The most distinctive residue of this site is W77, a tryptophan in a loop of the target, which offers a binder a broad aromatic surface. The target is cerato-platanin from Polyporales. Around W77 lie other loop residues (Q37, T42, S43, S45, D46, N78, D101, H102 and A103) and three helical ones (A40, T41 and L52), so the site mixes small polar groups, two acidic side chains and a modest greasy patch. Everything said here about binding is a computed prediction; none of it has been tested in an assay.

Target sequence: MRFTSALAAVALLFAPAALAQSQVTVAYDETYDNSDQSLATTSCSDGANGLLTKGYTTFGSLPDFPYIGAATAVTGWNSAGCGTCWQISYNGNTINVLAVDHAGDGFNLSLEALNVLTDNQAEALGRVTATATQVDSSVCGL

The starting binder is a 65-residue helical minibinder that meets the target with its first and fourth helices. On helix 1, E5, I8, K9 and H12 lie against W77, while I16 and Y20 rest on T41. On helix 4, Y56 hydrogen-bonds to S45 and D46 and covers A40 and L52, with E55 and V59 beside it.

Starting sequence: QMTEEEFIKYFHENFIQKYYSLRRQGGRRKLSEEEKRELLEFYEKYPEYFEENPEYYEVFLEMMQ

Co-folded model of the target and the binder:
Amino acid sequence: MRFTSALAAVALLFAPAALAQSQVTVAYDETYDNSDQSLATTSCSDGANGLLTKGYTTFGSLPDFPYIGAATAVTGWNSAGCGTCWQISYNGNTINVLAVDHAGDGFNLSLEALNVLTDNQAEALGRVTATATQVDSSVCGL
Amino acid sequence: QMTEEEFIKYFHENFIQKYYSLRRQGGRRKLSEEEKRELLEFYEKYPEYFEENPEYYEVFLEMMQ
């Protein structure tokens, strides 16, 4: 007779269906608008988690370009955060962005992506506070 | 002796990330003459790895401009 018990406990570990949404800063960097820029310049260039390793070459070769940028989830070269997809919401707008580089804090997106998020206010605002949650990478086309 | 993957990581962490400055307006900063000298010395240590990895050789050339 076992109670087994214990096991069941494991089944209870999942957080409420609401994934933790973090408030993060989101800014832009026009380098992520440059379709010709090589992924070799990023922290997500090579290695097991790299995007060159997956057969991409430039920012423009990414399936969701220009909805790409740097993210804190990418902790350094070949991070497990490379190629993760992030749903970002601000003032009722939502976009999905692919993490392709390291950021020390929050996100740095293409200018085009931040303009979509902010109703074309990216340059005027410079940086916003938004919410972000990870979604399946297929949402970003990987 | 570094492996090829260790070479790529080293080049990224010590040169690309340090010297390759991304600007909000998509521009890249110019390297100082000292930085170019250090980058050239690194290139001269590992010519075969740069030859085998043309995408990183192109980044090196771009940084030397």

### Variant 1: K18P

Introduced into this binder, K18P is predicted to be an improvement for binding, and it becomes the incumbent. Residue 18 sits on helix 1 and has no lasting contact with the target as either lysine or proline. The one recorded difference is remote: the binder's Y56 now also rests against D46. Proline restricts the backbone, so an indirect effect on the binder's shape is possible, but the contacts do not establish one.

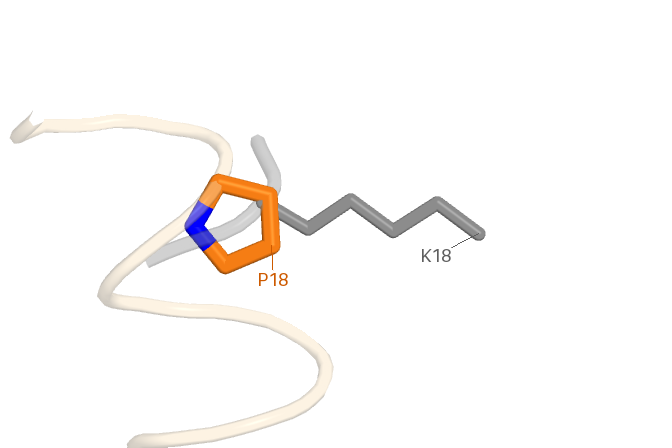
Close-up of K18P, with the old side chain in gray and the new one in orange; no target residue is close enough to be drawn. Only one of the repeated predictions is pictured each time, with dashes for its possible hydrogen bonds; a bond that most other predictions lack is treated as absent in the text.

### Variant 2: K9V/H12D/E55R/Y56I

Predicted affinity for the target after K9V/H12D/E55R/Y56I: strongly reduced. The incumbent stands. Before the change, K9 and H12 on helix 1 lie against W77, and H12 also hydrogen-bonds to S43 and the backbone of T42. On helix 4, E55 touches A40, and Y56 bonds to S45 and D46. The model cannot place the variant reliably, so its new contacts are unreadable. Isoleucine cannot form the side-chain hydrogen bonds of Y56, which may contribute, but the four changes are not separated.

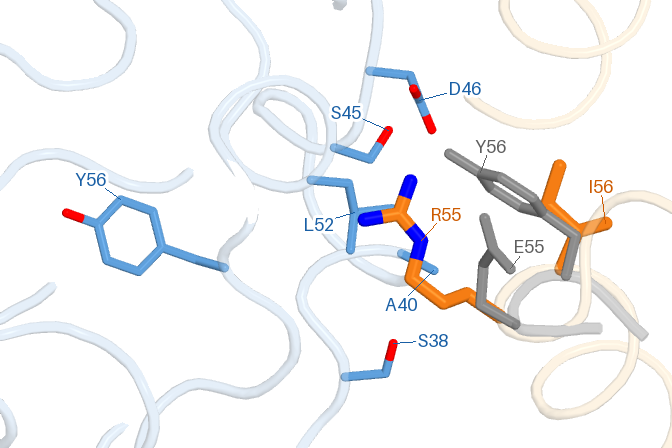
Close-up of E55R and Y56I, laid onto the earlier design's pose, with the target's S38, A40, S45, D46, L52 and Y56.

### Variant 3: I8F/E13L/Y20Q/R24M

Flagging I8F/E13L/Y20Q/R24M: by prediction, probably much looser than the incumbent, which is retained. In the incumbent, I8 nestles against D46 and W77, E13 only grazes W77, and Y20 covers T41, all from helix 1; R24, in the following loop, has no lasting contact. Again the model offers no dependable placement. Glutamine lacks the aromatic ring that Y20 lays on T41, a plausible loss, though any of the other changes could matter as much.

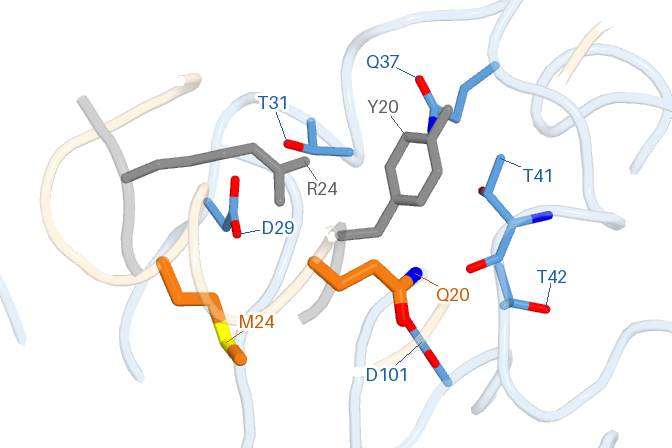
Close-up of R24M and Y20Q, laid onto the earlier design's pose, with the target's D29, T31, Q37, T41, T42 and D101.

### Variant 4: H12Y

Introduced into this binder, H12Y is predicted to be a neutral change for binding, and the incumbent is kept. Position 12 is central to helix 1. Histidine touches T42, S43 and W77 and hydrogen-bonds to the S43 side chain and the T42 backbone. Tyrosine touches the same three residues and keeps the S43 side-chain bond, but its backbone bond moves to S43. Both side chains are aromatic and can hydrogen-bond, which probably explains the even result.

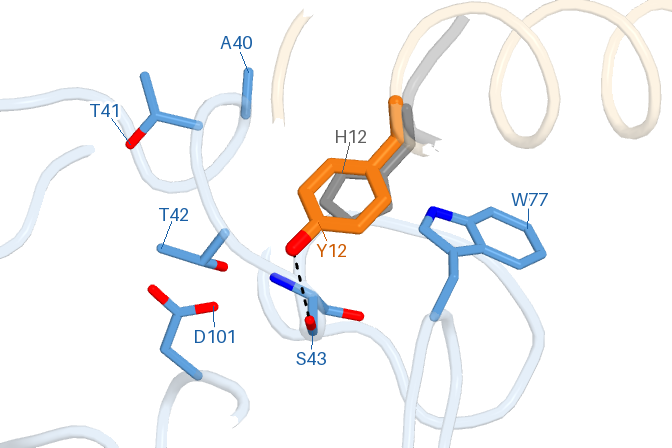
Close-up of H12Y, with the target's A40, T41, T42, S43, W77 and D101.

### Variant 5: I8L/H12Y/Q17K/E55D

Predicted affinity for the target after I8L/H12Y/Q17K/E55D: essentially unchanged. The incumbent remains. L8 keeps its contact with D46 but not with W77, while Y12 again bonds to S43 and now reaches T41 as well. At position 17, further along helix 1, glutamine brushes S43 and H102; lysine brushes only H102. On helix 4, D55 shifts from A40 to L52, and Y56 loses its hydrogen bond to D46. R24 gains a contact with T31. Gains and losses may roughly cancel, but the combination cannot show how much each change contributes.

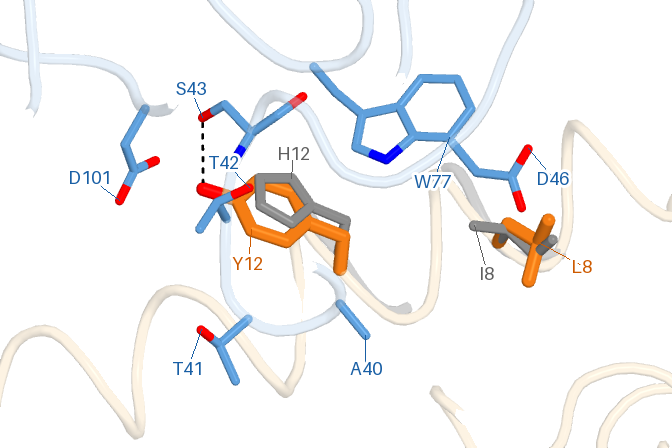
Close-up of H12Y and I8L, with the target's A40, T41, T42, S43, D46, W77 and D101.

### Variant 6: I8L/I16V/Q17Y/N53H

Flagging I8L/I16V/Q17Y/N53H: by prediction, probably tighter than the incumbent. All four changes are carried forward. L8 holds the same contacts with D46 and W77 as isoleucine did, and V16 still rests on T41. Residue 53, in a loop, has no lasting contact before or after. The clearest difference is at position 17, where glutamine's slight contact gives way to a tyrosine that lies against H102 and hydrogen-bonds to its backbone. Nearby, S21 gains a hydrogen bond to D101. The larger, aromatic Y17 is a reasonable candidate for the gain, but no variant isolates it.

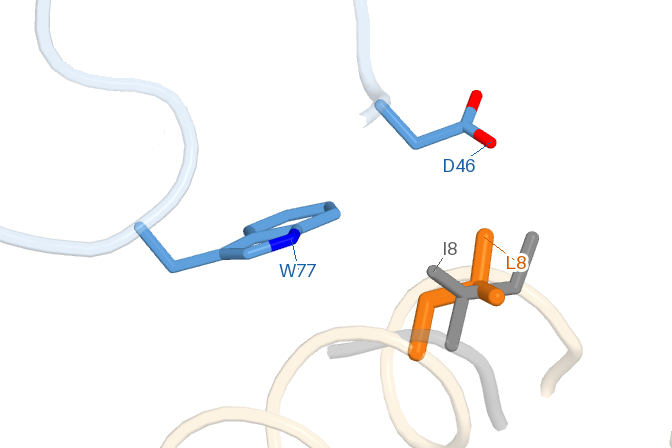
Close-up of I8L, with the target's D46 and W77.

### Variant 7: K9E

Introduced into this binder, K9E is predicted to be a neutral change for binding, so the incumbent stays. This helix 1 residue lies against W77 as lysine and still does as glutamate, despite the reversed charge. Close by, E13 gains contact with W77 and a hydrogen bond to its backbone, yet the prediction does not improve. The contact with W77 seems not to depend on a positive charge here.

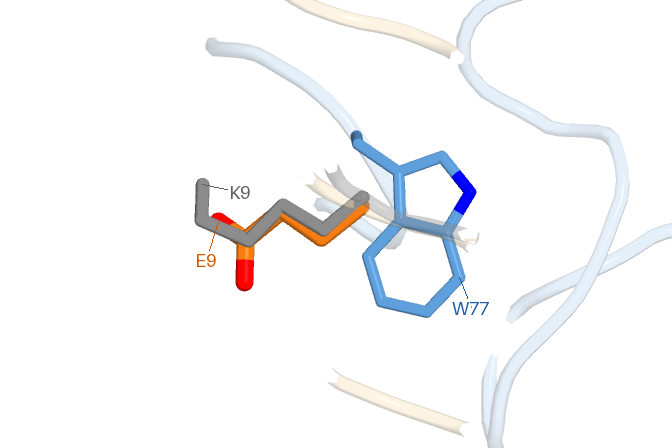
Close-up of K9E, with the target's W77.

### Variant 8: Y56Q

Predicted affinity for the target after Y56Q: reduced. The incumbent is retained. On helix 4, Y56 covers A40 and L52 and hydrogen-bonds to S45 and D46; Q56 keeps only the contact with A40. E55 also leaves A40 and D46, and S21 loses its bond to D101. Glutamine is polar but has no aromatic ring, so polarity alone appears insufficient at this position. As a single change, this is direct predicted evidence for the value of Y56.

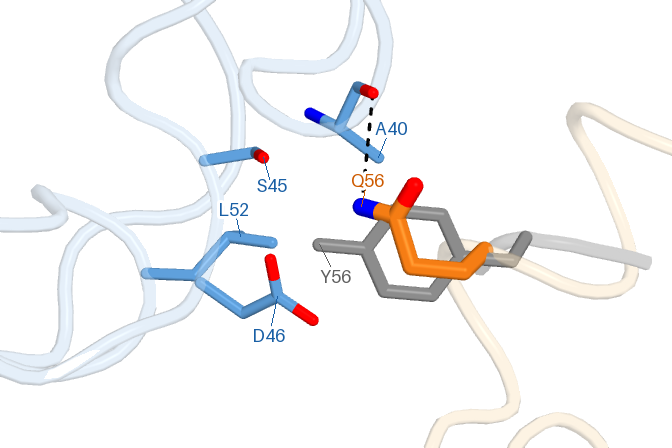
Close-up of Y56Q, with the target's A40, S45, D46 and L52.

### Variant 9: E5N/K9W/E13K/R28E

Flagging E5N/K9W/E13K/R28E: by prediction, probably much looser than the incumbent, which is kept. N5 and W9 both still lie against W77, as E5 and K9 did. K13 loses the faint contact that E13 made there, and loop residue 28 touches nothing lasting in either form. Elsewhere, Y17 loses its hydrogen bond to the H102 backbone and S21 its bond to D101. Those lost polar contacts fit the decline, although they may not account for its full size.

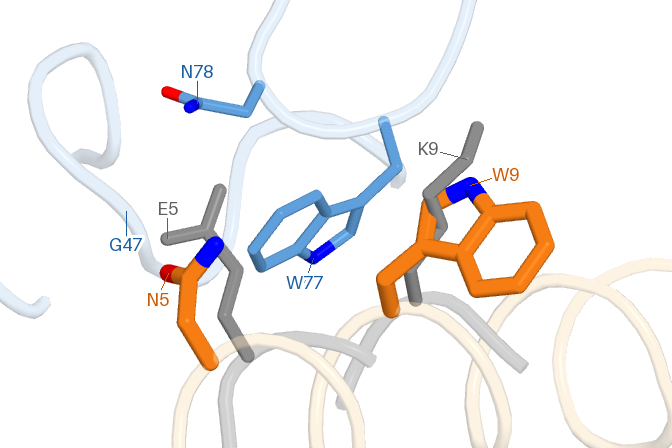
Close-up of E5N and K9W, with the target's G47, W77 and N78.

### Variant 10: L8I/V16A/R28K/Y56A

Introduced into this binder, L8I/V16A/R28K/Y56A is predicted to be a severe setback for binding, and the incumbent stands. L8 had rested on D46 and W77, V16 on T41, and Y56 on A40 and L52 with hydrogen bonds to S45 and D46; R28 had no lasting contact. The variant has no reliable modelled placement. Alanine removes both the ring and the hydroxyl of Y56, a likely contributor, but the drop belongs to the set.

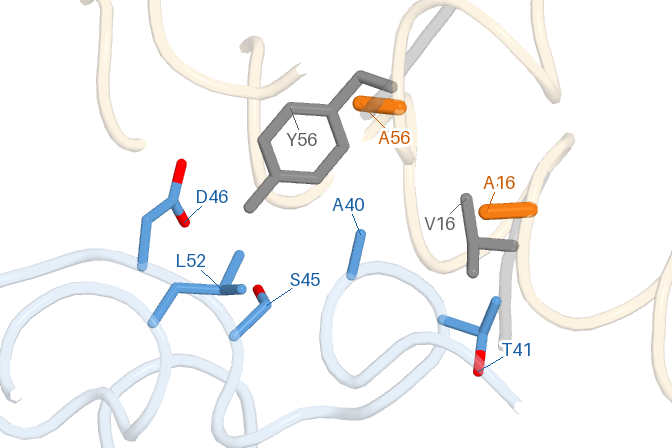
Close-up of Y56A and V16A, with the target's A40, T41, S45, D46 and L52.

### Variant 11: E5R/S21M/E55G/Y56R

Predicted affinity for the target after E5R/S21M/E55G/Y56R: strongly reduced. The incumbent remains. The changes replace E5, which touches W77; S21, which hydrogen-bonds to D101; E55, which touches A40 and sits near the like-charged D46; and Y56, with its contacts to A40, L52, S45 and D46. No trustworthy placement emerges. Methionine cannot replace the side-chain hydrogen bond of S21, and arginine lacks tyrosine's ring, but their shares cannot be divided.

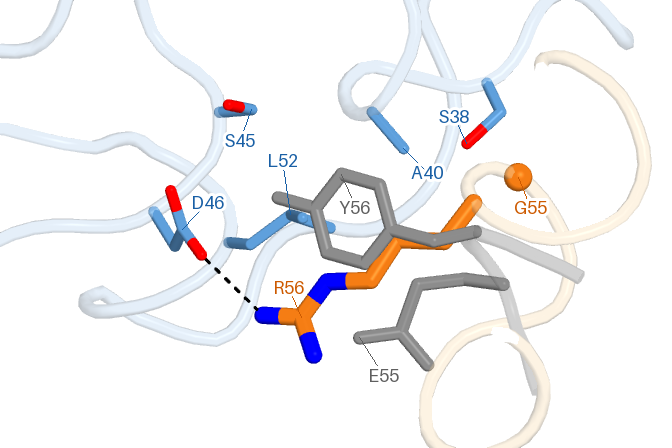
Close-up of Y56R and E55G, with the target's S38, A40, S45, D46 and L52.

### Variant 12: F60Y

Flagging F60Y: by prediction, probably indistinguishable from the incumbent, which is kept. Position 60 lies on helix 4 without lasting contact with the target, and the added hydroxyl creates none. The absence of any interface change is consistent with the result.

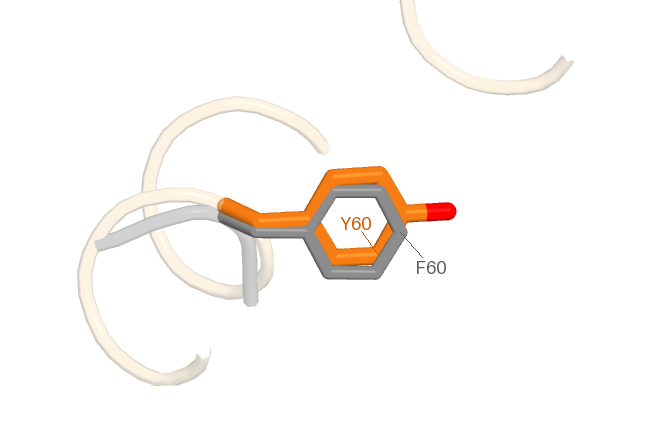
Close-up of F60Y; no target residue is close enough to be drawn.

### Variant 13: M63I

Introduced into this binder, M63I is predicted to be a setback for binding, and the incumbent stays. Residue 63, near the end of helix 4, does not touch the target as methionine or isoleucine. The only recorded loss is distant, the hydrogen bond from S21 to D101. How a change at 63 would cause that is not evident from the contacts.

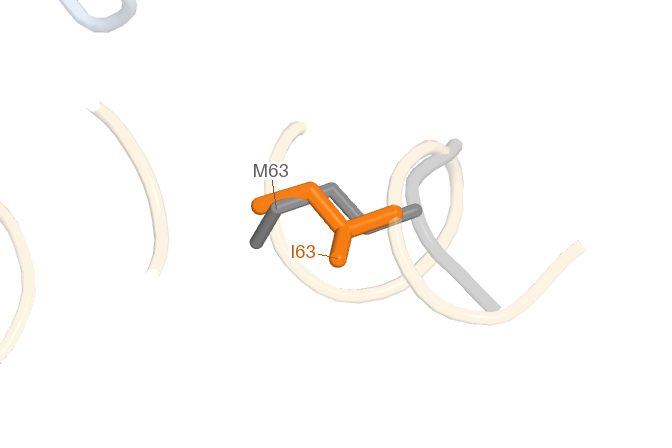
Close-up of M63I; no target residue is close enough to be drawn.

### Variant 14: L8M/K9R/V16F/Y17I

Predicted affinity for the target after L8M/K9R/V16F/Y17I: strongly reduced. The incumbent is retained. All four positions are on helix 1: L8 and K9 lie against W77, L8 also meets D46, V16 rests on T41, and Y17 contacts H102 and bonds to its backbone. The model gives no dependable placement for the replacements. Isoleucine cannot supply the side-chain hydrogen bond of Y17, and phenylalanine is much bulkier than V16; either may hurt, but neither is isolated.

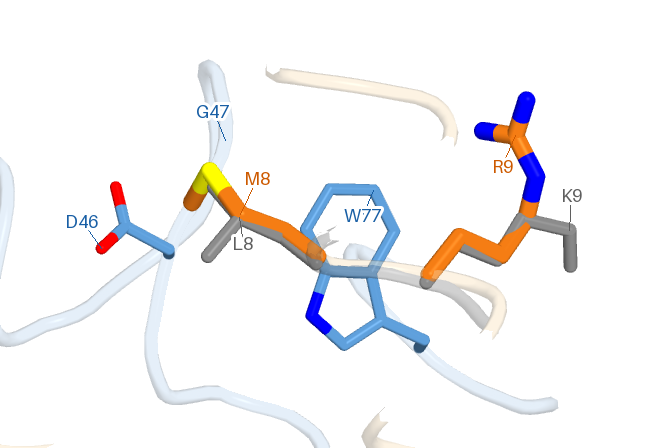
Close-up of L8M and K9R, laid onto the earlier design's pose, with the target's D46, G47 and W77.

### Variant 15: L8K

Flagging L8K: by prediction, probably indistinguishable from the incumbent, which stands. K8 still touches D46 and W77 and adds a salt bridge with D46, a natural match of opposite charges. On helix 4, however, Y56 loses its contacts with A40 and L52. The new charge pairing may be offset by that lost packing.

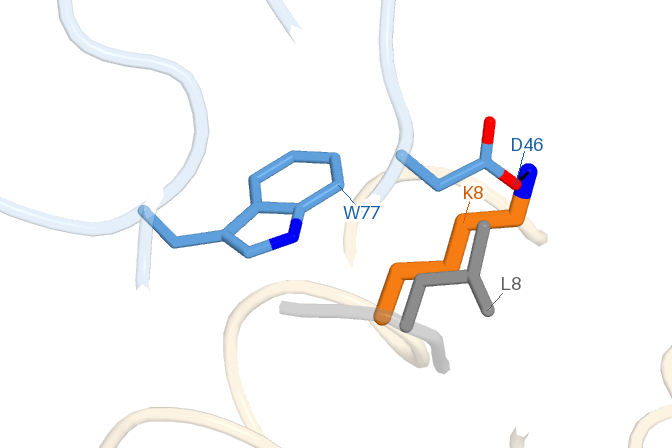
Close-up of L8K, with the target's D46 and W77.

### Variant 16: K9R/E13D/V16S/R28I

Introduced into this binder, K9R/E13D/V16S/R28I is predicted to be a severe setback for binding, and the incumbent is kept. R9 still lies against W77 and gains a hydrogen bond to its backbone, D13 grazes W77 as E13 did, and residue 28 remains out of contact. S16 exchanges V16's contact with T41 for a faint one with A40. Y56 gains a bond to W77, but H12 loses its contact with T42 and its bond to that backbone, and S21 loses its bond to D101. Serine is smaller and more polar than valine, which may weaken the hold on T41, though the changes act together.

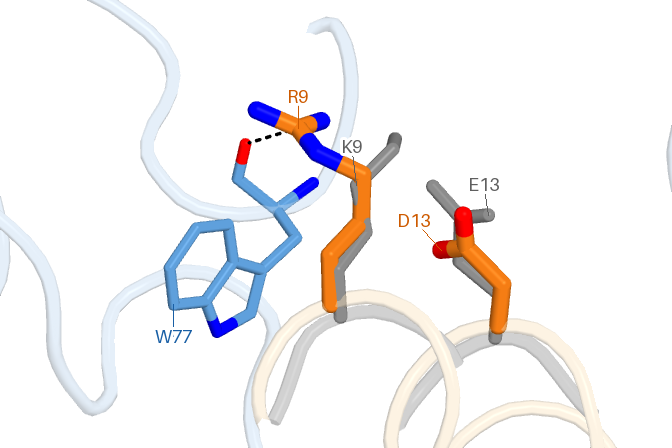
Close-up of K9R and E13D, with the target's W77.

### The best design and what the site favors

The best predicted design is the incumbent from variant 6, which carries K18P/I8L/I16V/Q17Y/N53H relative to the start.

Final sequence: QMTEEEFLKYFHENFVYPYYSLRRQGGRRKLSEEEKRELLEFYEKYPEYFEEHPEYYEVFLEMMQ

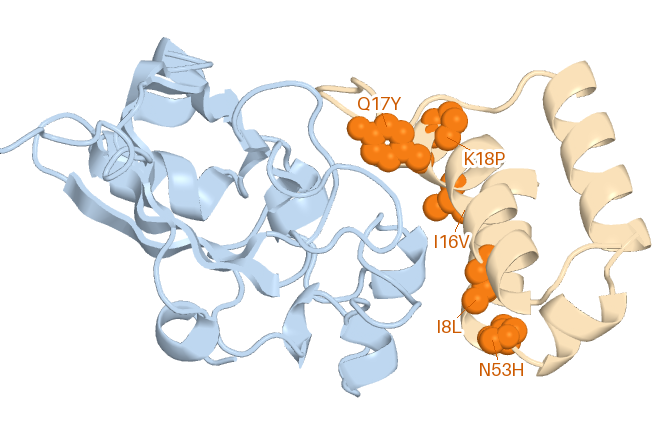
The whole final complex, with the target in pale blue, the binder in pale orange and the side chains that differ from the start as orange spheres.

The predictions favor a binder that surrounds W77 from helix 1 and anchors beside it from helix 4. The firmest lesson concerns position 56, which wants tyrosine: glutamine alone is predicted to weaken binding, and isoleucine, alanine and arginine all occur in sets that fare far worse. Position 12 wants an aromatic side chain that can hydrogen-bond around T42 and S43, as histidine and tyrosine both do.

Position 8 is more permissive, with leucine and lysine both tolerated beside D46 and W77. Position 9 accepts lysine or glutamate against W77. At position 16, a mid-sized greasy residue such as valine suits T41, while alanine, serine and phenylalanine appear only in failing combinations. Tyrosine at 17 and serine at 21 are favored for their contacts with H102 and D101, with less certainty, since neither is tested alone.

What the predictions advise against is stripping the ring from position 56, or altering several contact residues at once. Nor is distance from the target a guarantee of safety: K18P and M63I both shift the predicted outcome without touching it.